# Mutating an antibody Fv against a bacterial carrier domain-containing protein

Target, a bacterial carrier domain-containing protein: MTNEEITGKVQEIFRDVFQAPELVINPEMTANDVDKWDSLTHLTMIARVEEAFGFRFKLKEMVKMKNVGDMLIIINEKVNA

Starting antibody Fv: VH: QVQLQESGPGLVKPSETLSLTCTVSGFSLSGNSWHWVRQAPGKGLEWLGVILSSGLSLYNTPFTSRLTISVDTSKNQFSLKLSSVTAADTAVYYCARRDPRGNVHWGQGTLVTVSS VL: EIVLTQSPDFQSVTPKEKVTITCRASQSVFRFLHWYQQKPDQSPKLLIKHASQLASGIPSRFSGSGSGTDFTLTINSLEAEDAATYYCQQLKSFPLTFGQGTKLEIK

Co-folded model of the target and the binder:
Amino acid sequence: MTNEEITGKVQEIFRDVFQAPELVINPEMTANDVDKWDSLTHLTMIARVEEAFGFRFKLKEMVKMKNVGDMLIIINEKVNA
Amino acid sequence: QVQLQESGPGLVKPSETLSLTCTVSGFSLSGNSWHWVRQAPGKGLEWLGVILSSGLSLYNTPFTSRLTISVDTSKNQFSLKLSSVTAADTAVYYCARRDPRGNVHWGQGTLVTVSS
Amino acid sequence: EIVLTQSPDFQSVTPKEKVTITCRASQSVFRFLHWYQQKPDQSPKLLIKHASQLASGIPSRFSGSGSGTDFTLTINSLEAEDAATYYCQQLKSFPLTFGQGTKLEIK
């Protein structure tokens, strides 16, 4: 699965969960950049990513994830390993 | 109406495992986040962790090695296990629901005392 | 971890006075801040959600304001039943955290 395919799927999840149909994700993006990104929508988004890509995040990965870039790296490792 | 009810032993011996269940009445677990919060006597509120109906969970950092939160969707319940307890774990334990609109609803709380 | 610092820790108040309680976050929580009232031997009760939205069944003498790092709970005309401990909570990011609490007593 290519990075472009991963990014596209994550972007659609973000747009839906955060109610932001025009949102364009980038690797530096954090919850502080997105108005409706709080603790609940964060968990909802994580659950949607797990479902879409067929894996579970480890607790350590979730705690250490600082931005969208970190998440994309983890997704790539999980789906292309 | 909608009810959250904590249940479990009120007394737990040191080094043993504290085990609590929150029973949810009135609707399914899906669409909400399910939290455990505790309050030591005379102290403030301490968030312990959260679980979704999918099983996705996160724990507060000091508890990552001792805490397990789990969900049983068939019983409409979620639970807490805290291992290796000490007197410092004596507290009122609350379960709580955060709904999609941001409202937070609390159980009545249950006192758990850790004592020999 | 986002630290919430409330002020004051304790306040003795006269009925019908205006009471102001502050909560300061160590980093921005946007508007993802709730206020709770807790009376002795009771569960916390949601007063204000998302900084300024009054929860269902809460009297209009309660109001909340602020965003980012500085938040205020106001009780415009204190009633005797408002004697309680008040907590702010941030829900922006994990771990969820509470302020240390503000105890109001009636003089």

Binder residues carry H: (heavy) or L: (light) and are numbered sequentially along each chain; target residues have no prefix. The structures and changes in binding described here are predicted, not measured.

At the start, H:V50, H:L52, H:L56, H:L58 and L:F94 gather around L43, on a target helix. Nearby, H:R98 forms a salt bridge with D38 in a target loop, while the backbones of L:L91 and L:K92 hydrogen-bond to S39.

## Trial 1: L:F94R

Q: Does the L:F94R variant hold the target more tightly?

A: Seemingly not; its predicted grip loosens greatly, and the start remains the running best. In CDR-L3, L:F94 rests against S39 and L43. With arginine, the binder cannot be placed reliably, perhaps because a charge suits hydrophobic L43 poorly.

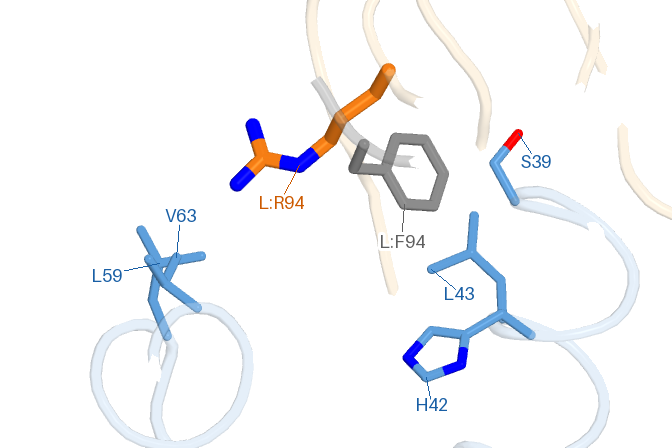
L:F94R, with the old side chain gray, the new one orange, and target residues including S39 and L43 blue. The close-ups each come from a single predicted structure, whose polar contacts are dashed; some don't hold up in repeat predictions, and the text doesn't count them.

## Trial 2: L:L91T

Q: Does L:L91T affect binding?

A: It seems to: predicted binding improves, making this the running best. Threonine keeps this CDR-L3 position's backbone hydrogen bonds to S39, adds a hydrogen bond to D38 and touches L40. A small side chain with a hydroxyl plausibly suits the acidic neighbor better than leucine. Elsewhere, H:H35 gains contact with L40, H:P100 with Q19 and L:F32 with W37, while H:V50 leaves L43, and H:L56 and H:L58 leave M62.

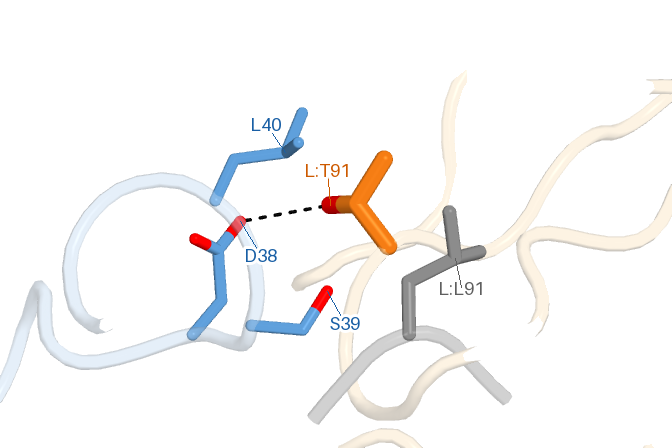
L:L91T beside target D38, S39 and L40.

## Trial 3: H:L52G

Q: Any binding benefit from H:L52G?

A: None. It is a predicted liability and is dropped. In CDR-H2, H:L52 lies against L43, whereas glycine makes no lasting contact. H:L56 also loses I46 and A47, and H:L58 loses L43, suggesting that the leucine supports its neighbors.

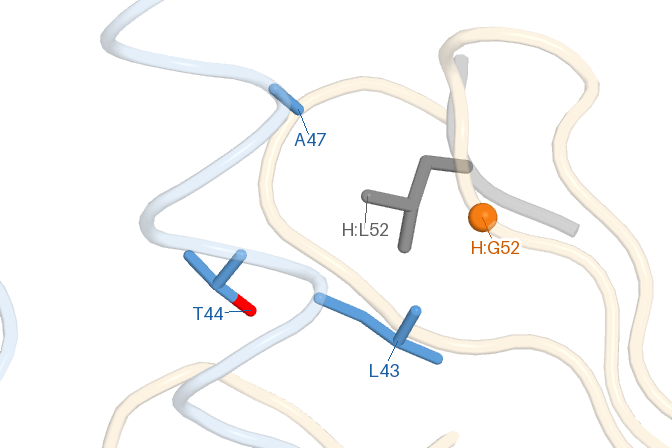
H:L52G beside target L43, T44 and A47.

## Trial 4: H:L56D and L:F32I

Q: Does H:L56D with L:F32I bind better or worse than the running best?

A: Far worse by prediction, so neither is kept. H:L56 covers hydrophobic L43, I46 and A47, and L:F32 in CDR-L1 lies along K36, W37 and D38. The variant has no dependable binding geometry. Burying an acid or losing the ring could each be responsible.

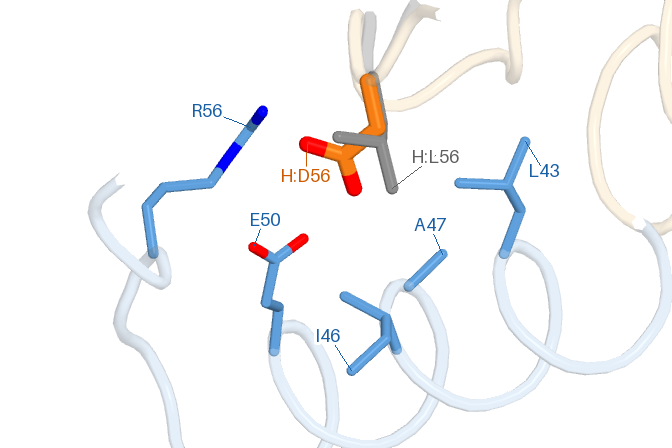
H:L56D beside target L43, I46 and A47.

## Trial 5: H:L52N and H:S54T

Q: Do H:L52N and H:S54T tighten the hold?

A: Seemingly not; the modelled grip loosens, and both are dropped. Asparagine still touches L43. Where serine only grazes A47 and R56, threonine hydrogen-bonds to E50 and, through its backbone, R56. However, the binder shifts, losing contacts from H:L56 to A47, H:L58 to L43 and H:P100 to Q19. The new bonds apparently fail to compensate.

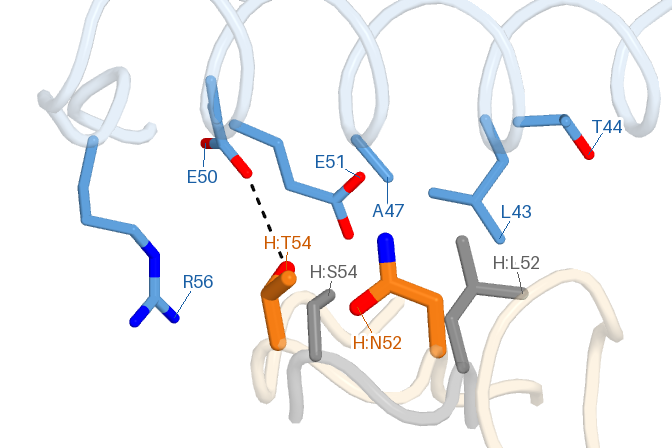
H:L52N and H:S54T beside target L43, E50 and R56.

## Trial 6: H:L52I and L:F30W

Q: Do H:L52I and L:F30W affect binding?

A: They seem to: computed binding weakens sharply, and neither stays. Isoleucine keeps L43 and adds A47, which H:L56 loses. In CDR-L1, tryptophan touches N32 just as phenylalanine does. The contacts do not explain so large a loss.

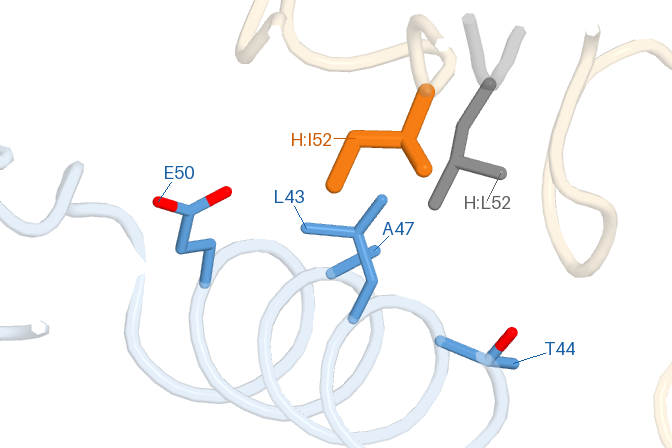
H:L52I beside target L43 and A47.

## Trial 7: H:L52Y and L:T91Y

Q: Any benefit from H:L52Y with L:T91Y?

A: None. The pair is a large predicted liability and is discarded. Tyrosines replace the leucine on L43 and the threonine bonded to D38, and no trustworthy complex emerges. Either ring may be too bulky for its place.

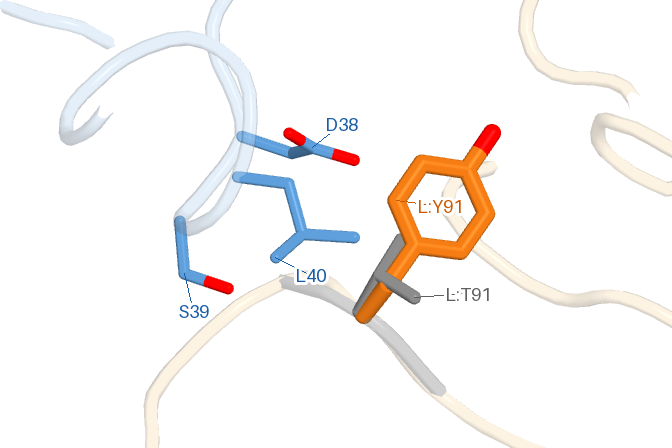
L:T91Y laid onto the earlier design's pose, beside target D38, S39 and L40.

## Trial 8: H:P100E

Q: If I order the H:P100E variant, should I expect better or worse binding?

A: Neither; predicted binding is about the same, so the running best stands. Proline and glutamate at this CDR-H3 position both hydrogen-bond to Q19 through the backbone, so the acidic side chain appears to add nothing.

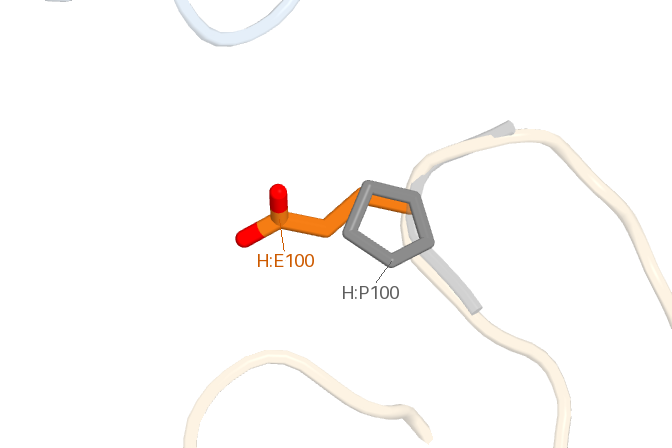
H:P100E, with no target residue close enough to draw.

## Trial 9: L:T91Y and L:K92Q

Q: Does L:T91Y with L:K92Q grip the target more tightly?

A: Seemingly not; the predicted hold is far weaker, and both are dropped. In the running best, both positions bond to the S39 backbone, and L:T91 also meets D38 and L40. The variant's placement is uncertain. Crowding by tyrosine would fit trial 7 too, but neither trial isolates it.

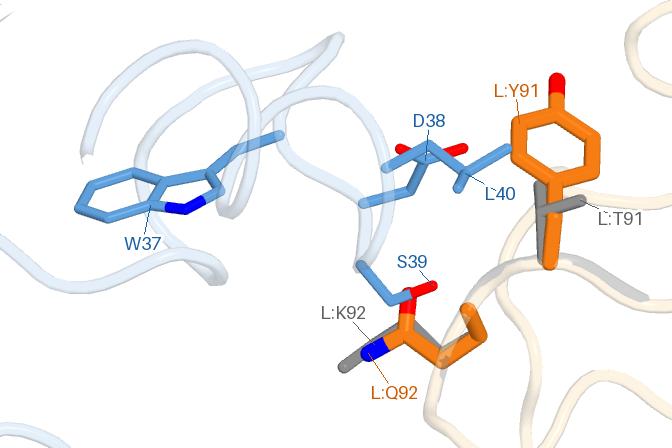
L:T91Y and L:K92Q laid onto the earlier design's pose, beside target W37, D38, S39 and L40.

## Trial 10: L:F30R and L:L96V

Q: Do L:F30R and L:L96V change binding?

A: They seem to: predicted binding improves greatly, and both join the running best. Arginine keeps the N32 contact and adds hydrogen bonds to the backbone of A31 and V34, which phenylalanine's ring cannot make. In CDR-L3, valine only brushes L40, where leucine sits snugly. The new bonds are a plausible cause, though neither mutation is tested alone.

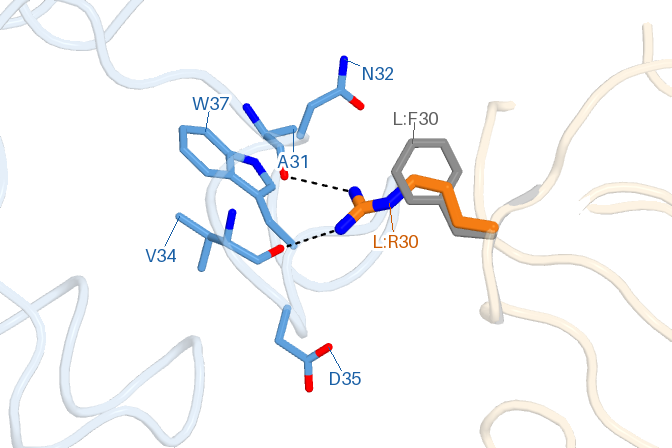
L:F30R beside target A31, N32 and V34.

## Trial 11: H:S54R

Q: Any binding benefit from H:S54R?

A: None. It is a computed liability, so serine stays. Serine skims A47 and R56. Arginine reaches E51 and makes a backbone hydrogen bond to R56, but also brings its positive charge near that of R56. Repulsion may outweigh the gains.

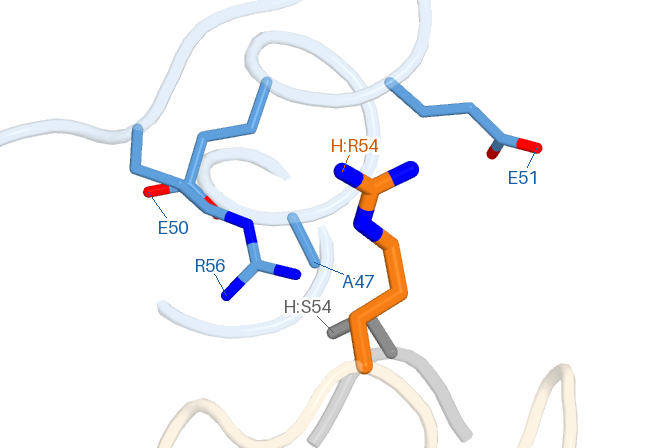
H:S54R beside target E51 and R56.

## Trial 12: H:S54K and L:F32K

Q: Does H:S54K with L:F32K bind better or worse than the running best?

A: Worse; expected binding drops steeply, and neither is kept. L:F32 spans D35 through D38, while H:S54 sits near R56. The variant settles into no clear position. Losing the aromatic surface, repelling R56, or both could explain this.

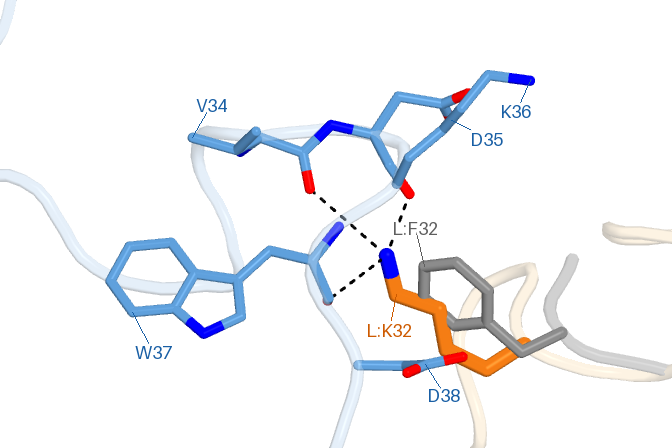
L:F32K beside target D35, K36, W37 and D38.

## Trial 13: H:L58A and H:P100L

Q: Do H:L58A and H:P100L give a tighter hold?

A: Seemingly yes; predicted binding improves, and the pair is carried forward. Alanine gives up the L43 contact. Where proline now only grazes Q19, leucine nestles against V17 and T44, and H:V50 gains L40. The added nonpolar packing may outweigh the loss, but the mutations' effects cannot be separated.

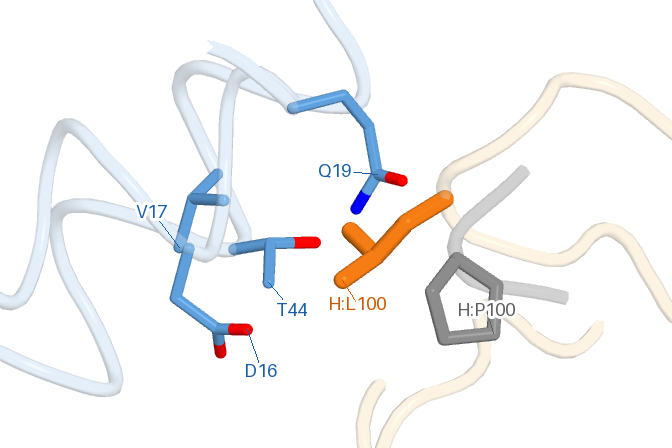
H:P100L beside target V17, Q19 and T44.

## Trial 14: L:K92N and L:V96E

Q: Do L:K92N and L:V96E affect binding?

A: They seem to: modelled binding weakens greatly, and both are dropped. Asparagine keeps the backbone bond to S39, and glutamate, like valine, scarcely reaches L40. An acid near that hydrophobic residue may be costly. Among other shifts, L:R30 trades N32 and V34 for W37, and L:F32 loses D35.

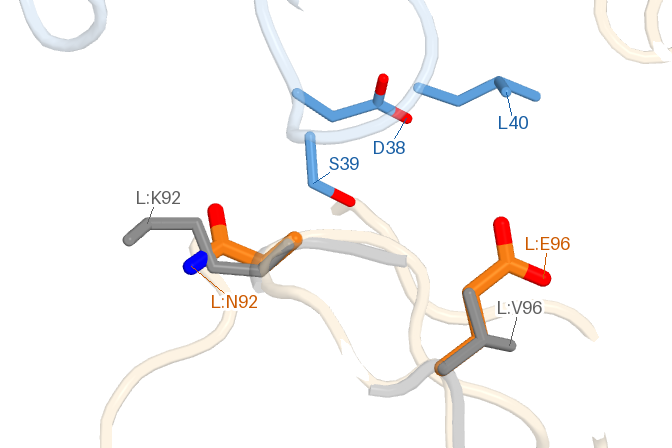
L:K92N and L:V96E beside target D38, S39 and L40.

## Trial 15: L:T91H

Q: Any benefit from L:T91H?

A: None. It is a severe predicted liability, so threonine stays. Histidine preserves the S39 bonds and L40 contact but presses against D38 without hydrogen-bonding to it. The lost bond and added bulk probably both matter.

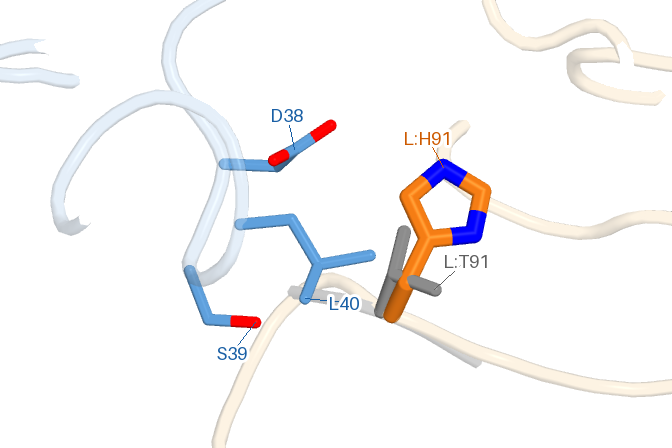
L:T91H beside target D38, S39 and L40.

## The resulting design

The overall best carries H:L58A, H:P100L, L:F30R, L:L91T and L:L96V, and is predicted to bind far better than the start.

Its sequence: VH: QVQLQESGPGLVKPSETLSLTCTVSGFSLSGNSWHWVRQAPGKGLEWLGVILSSGLSAYNTPFTSRLTISVDTSKNQFSLKLSSVTAADTAVYYCARRDLRGNVHWGQGTLVTVSS VL: EIVLTQSPDFQSVTPKEKVTITCRASQSVRRFLHWYQQKPDQSPKLLIKHASQLASGIPSRFSGSGSGTDFTLTINSLEAEDAATYYCQQTKSFPVTFGQGTKLEIK

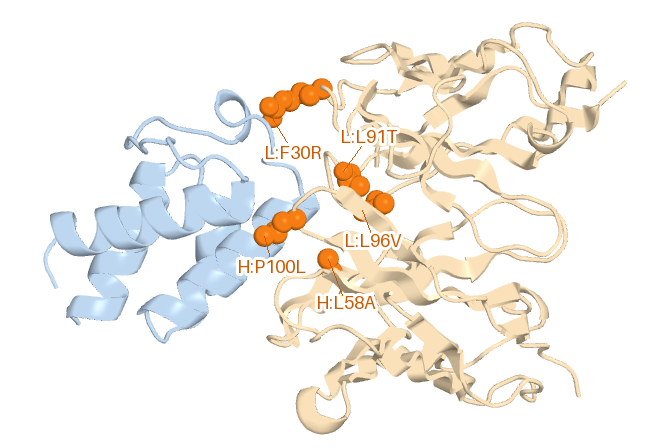
The whole final complex, with the target pale blue, the binder pale orange and side chains that differ from the start as orange spheres.

## What this target wants

On the target's helices, the predictions favor hydrophobic side chains: H:L52 and H:L56 around L43, L:F94 across S39, L40 and L43, and probably H:L100 against V17 and T44. H:H35, H:V50 and H:R98 help enclose L40.

From A31 to S39, they favor well-placed hydrogen bonds: a small hydroxyl-bearing L:T91 for D38, the backbones of L:T91 and L:K92 for S39, and probably a long donor, L:R30, for A31 and V34. Aromatic L:F32 covers the loop between.

They disfavor arginine at L:94 or H:54, glycine at H:52 and bulky rings at L:91. Paired mutations also suggest avoiding acids at H:56 and L:96, and keeping the ring at L:32.